Student: How can an antibody grip a surface that mixes acidic, basic and greasy side chains? The target is the carrier domain of tyrocidine synthase 2 from Brevibacillus parabrevis.

Target sequence: APTTELEQKLVAIWEQILGVSPIGIQDHFFTLGGHSLKAIQLISRIQKECQADVPLRVLFEQPTIQALAAYVEGGE

Starting antibody Fv: VH: EVQLVQSGAEVKKPGESLKISCKGSGYTFTDHSIGWVRQMPGKGLEWMGIIFIRRSYTRYSPSFQGQVTISADKSITTAYLQWSSLKASDTAMYYCAREELTENGAVLDLWGQGTLVTVSS VL: DIVMTQTPLSSPVTLGQPASISCRSSQSLLNVNGVNQLSWLQQRPGQPPRLLIYEASIRFSGVPDRFSGSGAGTDFTLKISRVEAEDVGVYYCMQLLRIPETFGGGTKVEIK

The predicted pose of the binder on its target:
């Protein structure tokens, strides 16, 4: 379950992009039906909504909400 | 066929409440977002806020935060803009617009016809 | 907030002649995918806005090819190659990079 404001925002963005709900913070983007086009849309939306620049490579390497939230918050 | 239809013009007095509607048809309402835009008489466009329909998540422009409420009813594919206490300065045309995802971003590709709200003593 | 500045405020043109509208943003509109998040809208008298151009240069479906968009980063241009009577109205640029989304002040195109 999402435990931070950032995780809650990311759940909302992922659900909109993927058209699937509910989504858990340890669910894998590509297992849920994500692919490269949706990944491009996702990082653009994160930039718009969370004011965070997430490289596409980070999503492929760490494809969960929990990992992305840690990246955004930690500057990693 | 794909359209946003807004509720009719309103004439109100200061202090009254108001809720105007924007009904989407011809597309999957929950897959999109609905934004609201104000146009004061003779002026340009101002973005008020947006609702991401699926989770009912809202974001507001700082200028409108606390001034209006944006909401939606998924069962009747309708978004709303609501004032608890109208002011004369709320007199304007109000548009709803659908936000569509593109390959690399987003656009406001579909617009409602507008709802004229007149607030006067 | 990203400030959008349009020039000119009014553009009277002779029928059949070109028109050019400038839009400048206070910040780059390139998103993380390298695509400019700028749209151009047309509002004919008494009508709602409609989308003309998105991502700086892509014409929306049904928009005549006399409309073209160019530019990148902070400087953008909308051109109408041969103005027709139906092109009278107010044109707005709009950034969709960051919330709150913001509009330029508008440019009125009219036939002289």
């Amino acid at each position: 379950a999402p435990t931070t404001e950032l995780e809650q925002k990311l759940v909302a963005i992922w659900e909109q992009i993927l058209g699937v709900s509910p989504i858990g913070i340890q669910d894998h983007f590509f297992t849920l039906g994500g692919h490269s086009l949706k990944a491009i849309q996702l990082i653009s939306r994160i930039q718009k909504e969370c004011q965070a620049d997430v490289p596409l490579r980070v999503l492929f390497e760490q494809p969960t909400i929990q990992a992305l939230a840690a990246y955004v918050e930690g500057g990693e | 066929e794909v359209q946003l239809v807004q509720s009719g013009a309103e004439v109100k007095k200061p202090g009254e409440s108001l809720k105007i509607s924007c009904k989407g048809s011809g597309y999957t309402f929950t897959d999109h977002s609905i934004g609201w835009v104000r146009q004061m008489p003779g002026k340009g466009l101002e973005w008020m806020g947006i609702i991401f329909i699926r989770r009912s998540y809202t974001r507001y422009s700082p200028s409108f935060q606390g001034q209006v409420t944006i909401s939606a009813d998924k069962s009747i594919t309708t978004a709303y803009l609501q004032w608890s206490s109208l002011k004369a300065s709320d007199t304007a045309m109000y548009y709803c617009a659908r936000e569509e995802l593109t390959e690399n971003g987003a656009v406001l590709d579909l617009w409602g016809q507008g709802t004229l709200v007149t607030v006067s003593s | 907030d990203i400030v959008m500045t349009q020039t000119p405020l009014s553009s009277p043109v002779t029928l059949g002649q070109p028109a050019s509208i400038s839009c400048r943003s206070s910040q780059s509109l390139l998103n993380v995918n390298g695509v400019n998040q700028l749209s151009w809208l047309q509002q004919r008298p008494g009508q709602p806005p409609r989308l003309l151009i998105y991502e700086a240069s892509i014409r929306f479906s049904g928009v005549p090819d006399r409309f073209s968009g160019s530019g990148a980063g902070t400087d953008f241009t909308l051109k109408i190659s041969r103005v027709e009577a139906e092109d009278v109205g107010v044109y707005y640029c709009m950034q969709l990079l960051r919330i709150p989304e913001t509009f330029g002040g508008g440019t009125k195109v009219e036939i002289k």

Tutor: All structures and binding outcomes here are computed, not measured. Numbering is sequential along each chain. Antibody residues are marked heavy or light; the rest are the target's.

Student: The start has no reliable pose to read contacts from. By your best estimate, does heavy D31Y+E103M strengthen, weaken or preserve binding?

Tutor: Weakens, by this estimate. The pose stays uncertain, so no contact explains why.

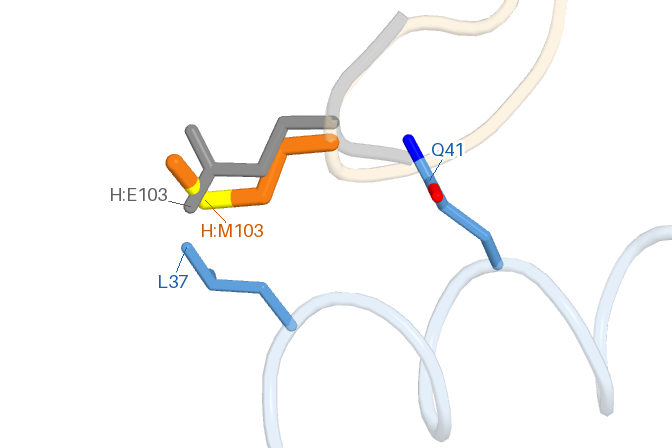
Heavy E103M with target Leu37 and Gln41; close-ups show old side chains in gray, new ones in orange and target residues in blue. The close-ups each come from a single predicted structure, whose polar contacts are dashed; some don't hold up in repeat predictions, and the text doesn't count them.

Student: Is binding gained or reduced with heavy F52Y?

Tutor: Gained, in the prediction, making this the current lead. A credible pose appears, with heavy Tyr52 against Gln16, Arg45 and Glu49, hydrogen-bonding to the last two. Its added hydroxyl probably suits that charged pair.

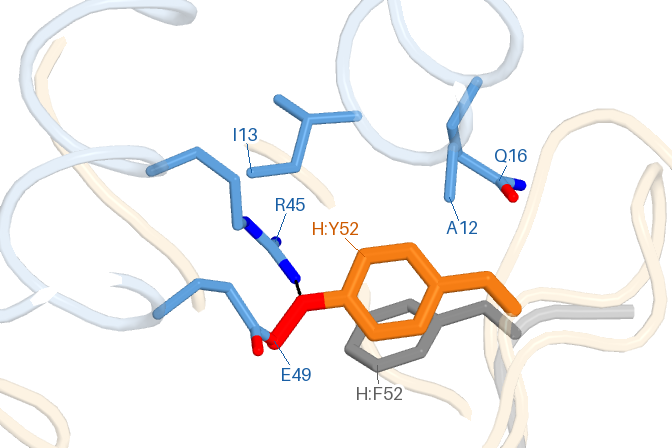
Heavy F52Y with target Gln16, Arg45 and Glu49.

Student: Heavy Arg54 hydrogen-bonds to Glu15's backbone and touches Gly19; heavy Glu103 meets Leu37. Does heavy R54H+E103Y improve recognition?

Tutor: No, predicted recognition worsens greatly, and the pose becomes unreliable. Histidine may lack arginine's reach, though either mutation could be responsible.

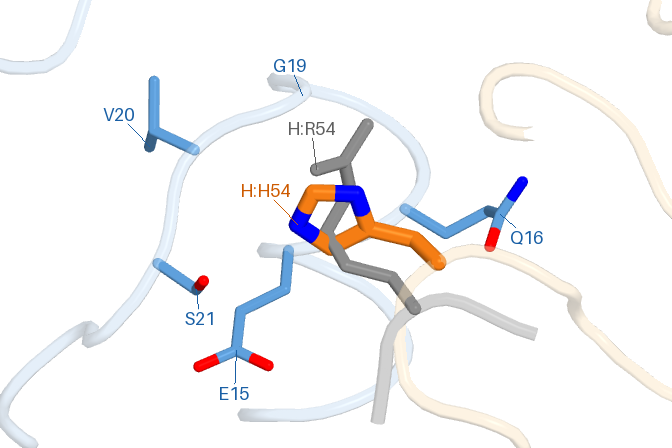
Heavy R54H with target Glu15 and Gly19.

Student: Heavy His32's backbone bonds to Gln16; light Asn33 bonds to Ile40's backbone and touches Ile43. Would you keep heavy H32L + light N33R or drop it?

Tutor: Drop it; modelled binding suffers. Heavy Leu32 retains its bond, but light Arg33 only rests against Ile40, and two polar links to Arg45 disappear. Compact asparagine may fit better.

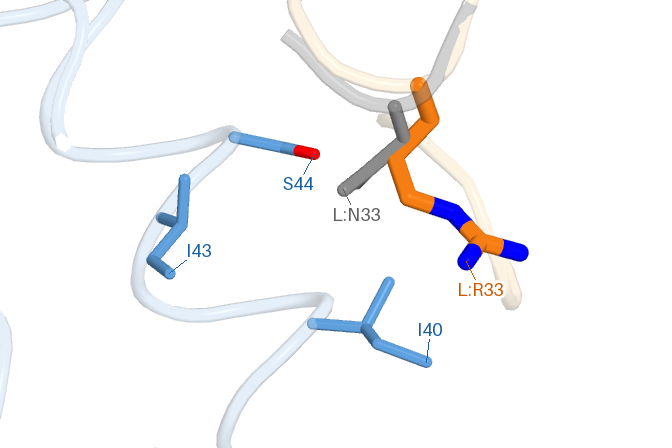
Light N33R with target Ile40 and Ile43.

Student: Light Ile99 lies against Lys48 and Glu49. True or false: light I99L weakens binding.

Tutor: False; predicted binding barely shifts, and the lead stands. Leucine touches only Lys48, suggesting that the exact hydrocarbon shape matters little.

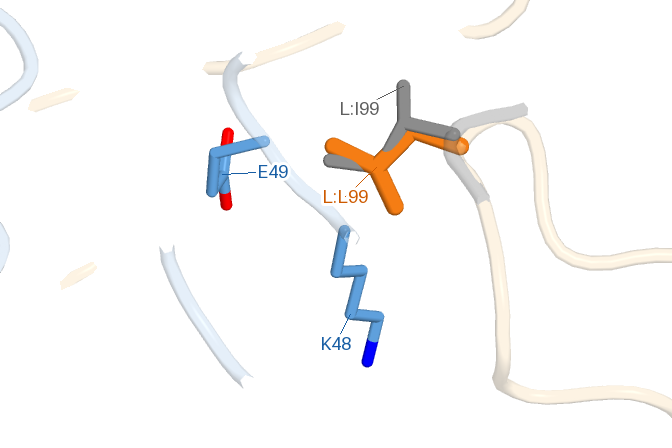
Light I99L with target Lys48 and Glu49.

Student: Heavy Arg54 holds Glu15's backbone, while light Asn31 grazes Ser44 and Gln47. What's your estimate for heavy R54S + light N31Y?

Tutor: Much weaker binding is predicted, with no dependable pose. Losing heavy Arg54 is again a suspect, but isn't isolated.

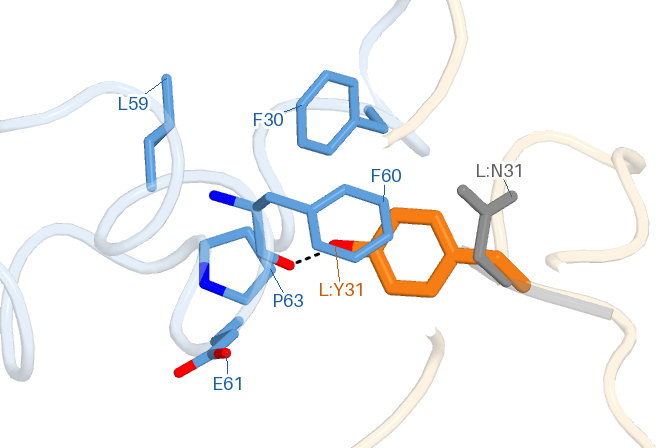
Light N31Y with target Phe30, Leu59 and Phe60, the earlier binder overlaid on the mutant's pose.

Student: Heavy Ala106 just reaches Arg45 and Lys48. Is binding gained or reduced with heavy A106D?

Tutor: Slightly gained, as computed, and this becomes the current lead. Aspartate forms salt bridges with both. Heavy Tyr52 and heavy Glu99 lose their bonds to Arg45, perhaps limiting the benefit.

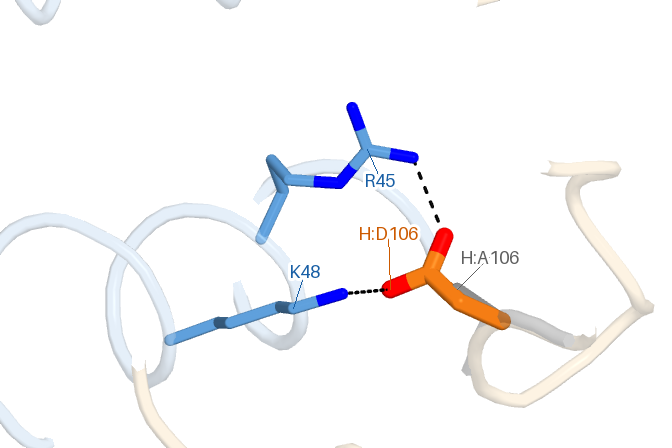
Heavy A106D with target Arg45 and Lys48.

Student: Light Leu96 brushes Lys48, and light Ile99 contacts Lys48 and Glu49. Does light L96N+I99R improve recognition?

Tutor: Yes, predicted recognition improves greatly, and both carry forward. Light Asn96's backbone bonds to Lys48, and light Arg99 salt-bridges Glu49 despite nearby positive charges. The two lost Arg45 bonds return. A richer polar network probably helps, though neither mutation earns sole credit.

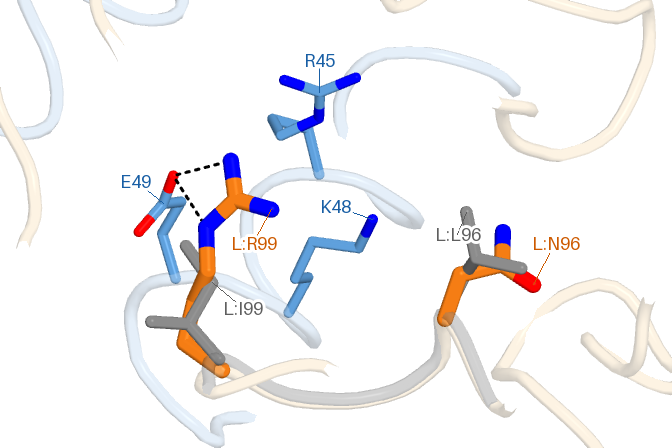
Light L96N+I99R with target Arg45, Lys48 and Glu49.

Student: Heavy Arg54 now lies along Glu15, Gly19 and Ser21; heavy Arg55 touches Val11 and Ala12 and salt-bridges Glu15. Keep or drop heavy R54G+R55D?

Tutor: Drop it; computed binding suffers badly. Glycine makes no lasting contact, while aspartate, still touching Ala12, puts negative charge beside Glu15. Lost packing and repulsion may both contribute.

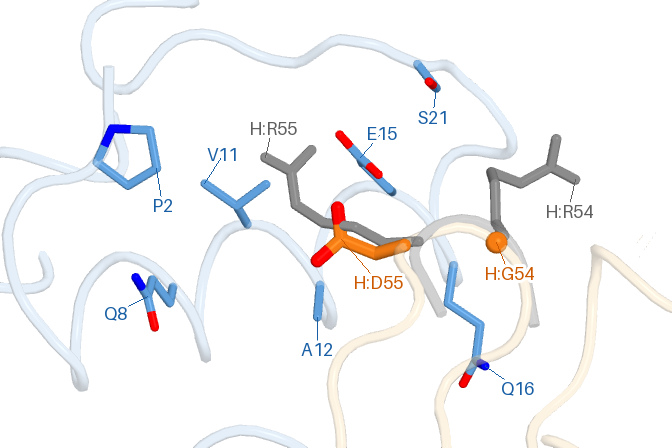
Heavy R54G+R55D with target Ala12, Glu15 and Ser21.

Student: Heavy Asp31 and heavy His32 bond to Gln16 through their backbones. True or false: heavy D31T+H32Q weakens binding.

Tutor: True, as modelled. Both bonds survive, but heavy Thr30 loses its own to Gln16, and heavy Tyr52 leaves Ile13. The replacements may shift the loops.

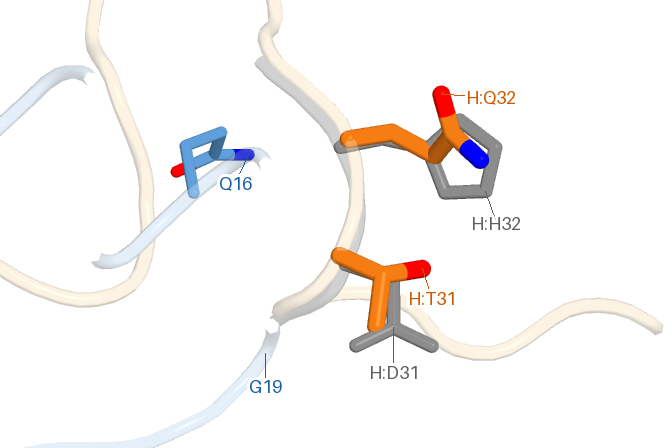
Heavy D31T+H32Q with target Gln16 and Gly19.

Student: Light Leu97 skims Gln47 and Lys48. Does light L97G strengthen, weaken or preserve binding?

Tutor: Preserves it, by this estimate, so the lead stays. Glycine still grazes Lys48; the leucine side chain apparently adds little.

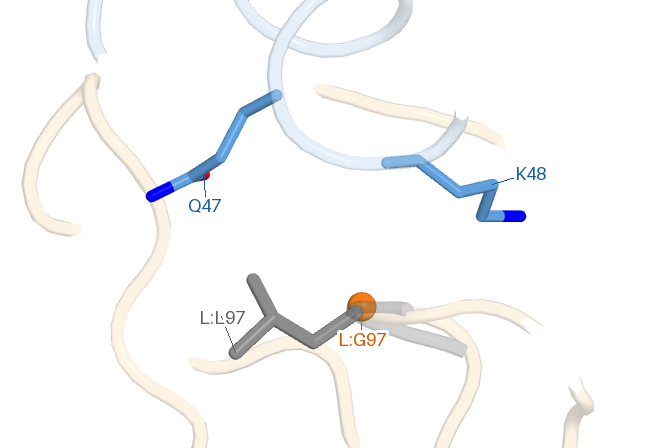
Light L97G with target Gln47 and Lys48.

Student: Light Val32 contacts Ile43, Gln47 and Asp53, and light Arg99 pairs with Glu49. Is binding gained or reduced with light V32I+R99N?

Tutor: Neither; the prediction hardly moves, and the pair isn't adopted. Isoleucine additionally reaches Val54, while asparagine hydrogen-bonds to Lys48 and Glu49, possibly offsetting the lost salt bridge.

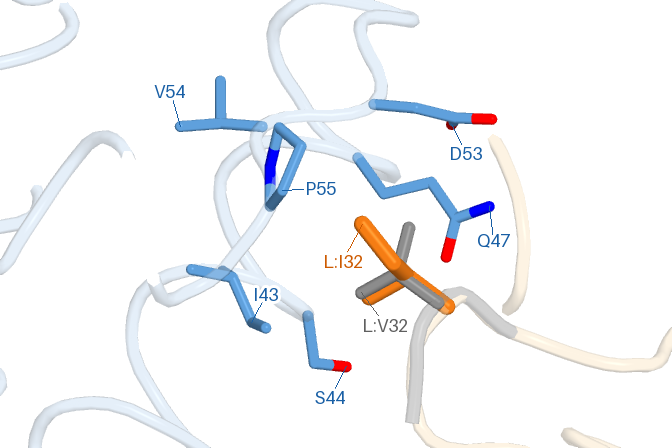
Light V32I with target Ile43, Gln47, Asp53 and Val54.

Student: Does light R99N alone, replacing that same partner of Glu49, improve recognition?

Tutor: No; predicted recognition is essentially unaffected, and arginine stays. Asparagine's backbone bonds to Lys48 and Gln51, so this salt bridge appears replaceable.

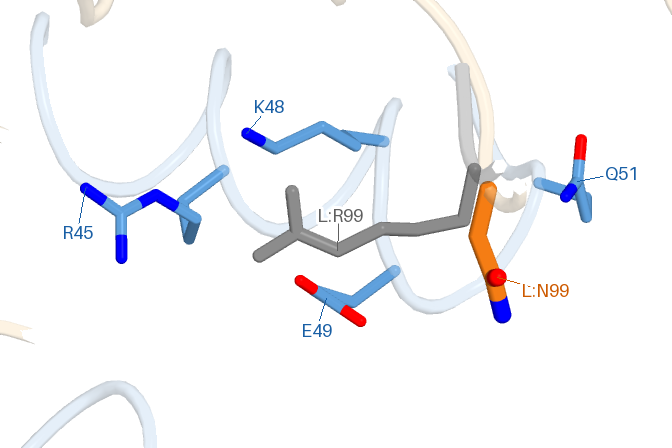
Light R99N with target Lys48, Glu49 and Gln51.

Student: Heavy Ile53 makes only glancing contact with Gln16. Would you keep heavy I53S?

Tutor: Either way; computed binding is about level, and the lead is unchanged. Serine's backbone bonds to Gln16 while heavy Asp31's lets go, plausibly an even trade.

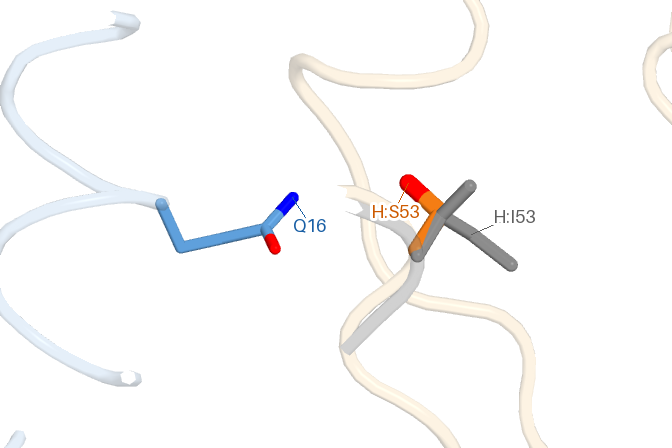
Heavy I53S with target Gln16.

Student: Heavy Tyr57 rests on Lys9 and Ala12. True or false: heavy Y57E weakens binding.

Tutor: True, by prediction. Glutamate touches Ala12 but forms no salt bridge with Lys9, and heavy Tyr52 loses some packing. The ring's broad surface seems more useful than an opposite charge.

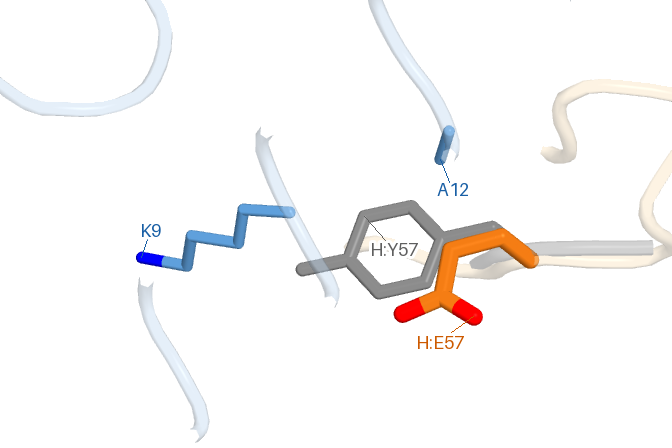
Heavy Y57E with target Lys9 and Ala12.

Student: Take that same tyrosine plus heavy Asn104, which brushes Ile40 and Ser44. What's your estimate for heavy Y57S+N104L?

Tutor: It weakens binding, by this estimate. Serine scarcely reaches Ala12, and leucine remains as peripheral as asparagine. Losing the ring is the likelier cause, given heavy Y57E.

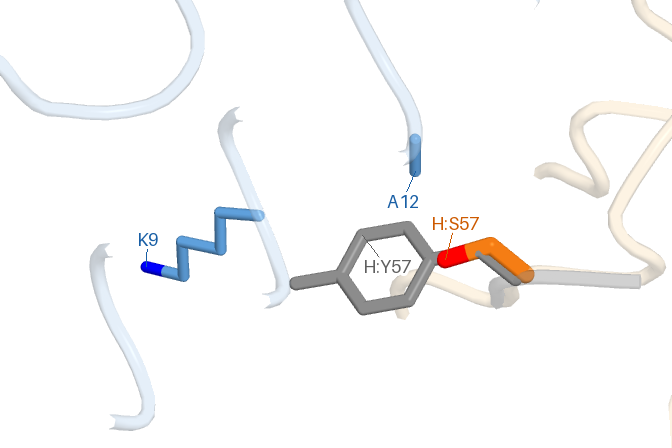
Heavy Y57S with target Lys9 and Ala12.

Student: Heavy Arg55 contacts Val11, Ala12 and Glu15; light Phe60 has no consistent target contact. Is binding gained or reduced with heavy R55A + light F60A?

Tutor: Slightly gained, in the prediction, so both join the current lead. Heavy Ala55 touches only Ala12, and light Ala60 stays out of contact. The contacts don't explain the gain, but the Glu15 salt bridge looks dispensable.

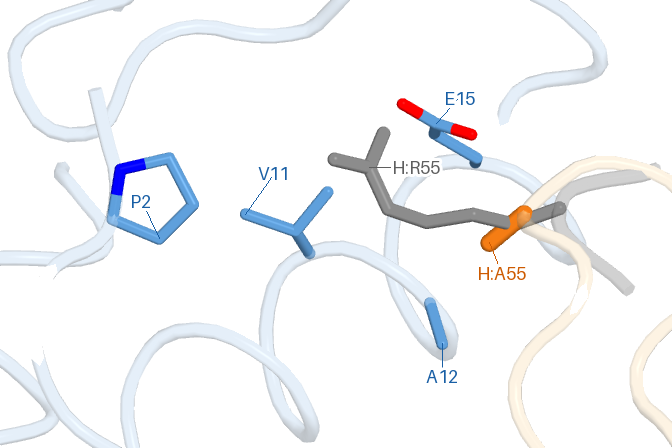
Heavy R55A with target Val11, Ala12 and Glu15.

Student: Heavy Tyr52 now touches Ala12, Ile13 and Gln16 and bonds to Arg45 and Glu49. Does heavy Y52T improve recognition?

Tutor: No, modelled recognition worsens. Threonine retains only Gln16. It has a hydroxyl, but is presumably too short to deliver it to the charged pair.

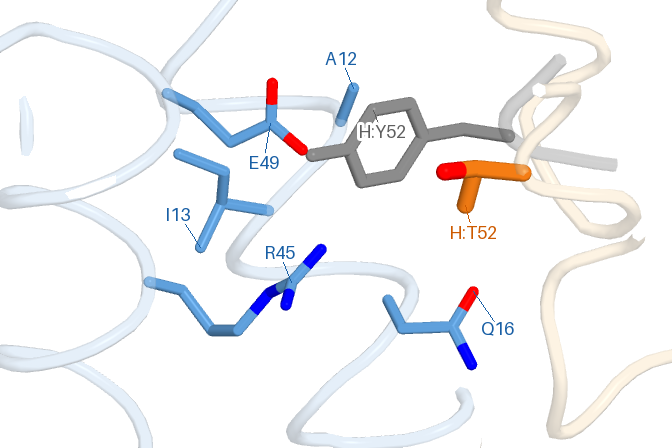
Heavy Y52T with target Gln16, Arg45 and Glu49.

Student: Light Asn31 still only grazes Ser44 and Gln47. Keep or drop light N31Q?

Tutor: Drop it; predicted binding suffers, although glutamine hydrogen-bonds to Gln47 and Ser44's backbone. Packing against Val20, Gln41 and Ile43 thins elsewhere, but the contacts offer no clear explanation.

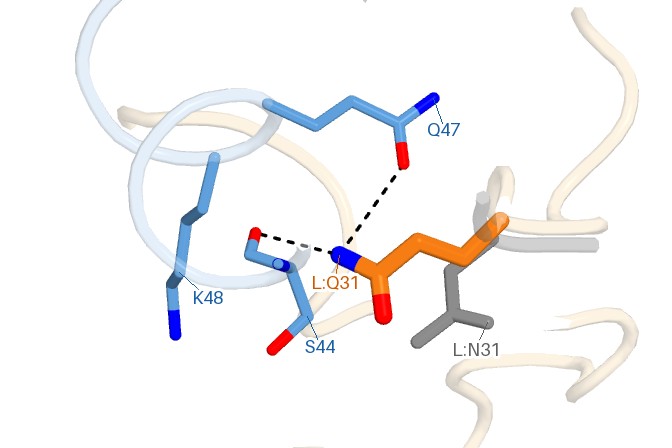
Light N31Q with target Ser44, Gln47 and Lys48.

Student: Which design comes out best overall?

Tutor: The one with heavy F52Y+R55A+A106D and light F60A+L96N+I99R. It is predicted to bind far better than the start, with a confidently modelled interface.

Final sequence: VH: EVQLVQSGAEVKKPGESLKISCKGSGYTFTDHSIGWVRQMPGKGLEWMGIIYIRASYTRYSPSFQGQVTISADKSITTAYLQWSSLKASDTAMYYCAREELTENGDVLDLWGQGTLVTVSS VL: DIVMTQTPLSSPVTLGQPASISCRSSQSLLNVNGVNQLSWLQQRPGQPPRLLIYEASIRASGVPDRFSGSGAGTDFTLKISRVEAEDVGVYYCMQNLRRPETFGGGTKVEIK

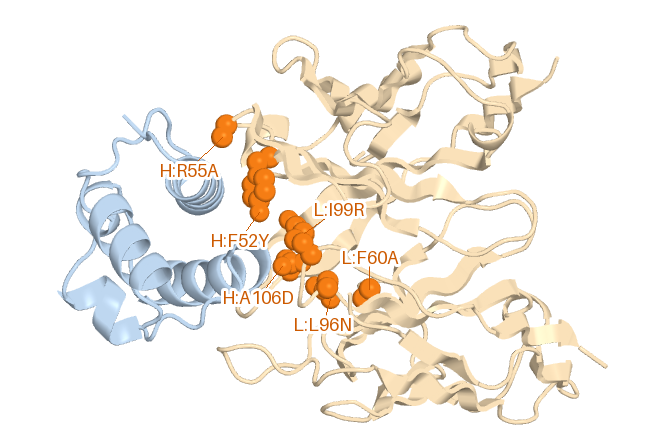
The final complex, with the target pale blue, the binder pale orange and side chains that differ from the start as orange spheres.

Student: So what does this target want from a binder?

Tutor: The predictions favor tyrosine at heavy 52, whose ring and hydroxyl span from Ala12 and Gln16 to Arg45 and Glu49. Acidic side chains at heavy 99, heavy 106 and light 101 meet the Arg45 and Lys48 patch. Light Asn96 serves nearby, with either arginine or asparagine at light 99.

Around that centre, they favor keeping heavy Tyr57 on Lys9 and Ala12, and probably heavy Arg54 along Glu15 and the following loop and light Asn33 at Ile40, though those last two are never changed alone.

They argue against replacing either tyrosine with a smaller polar residue, and probably against shortening heavy Arg54 or placing an acid beside Glu15. Extra hydrogen bonds alone don't guarantee better predicted binding, as light Gln31 shows.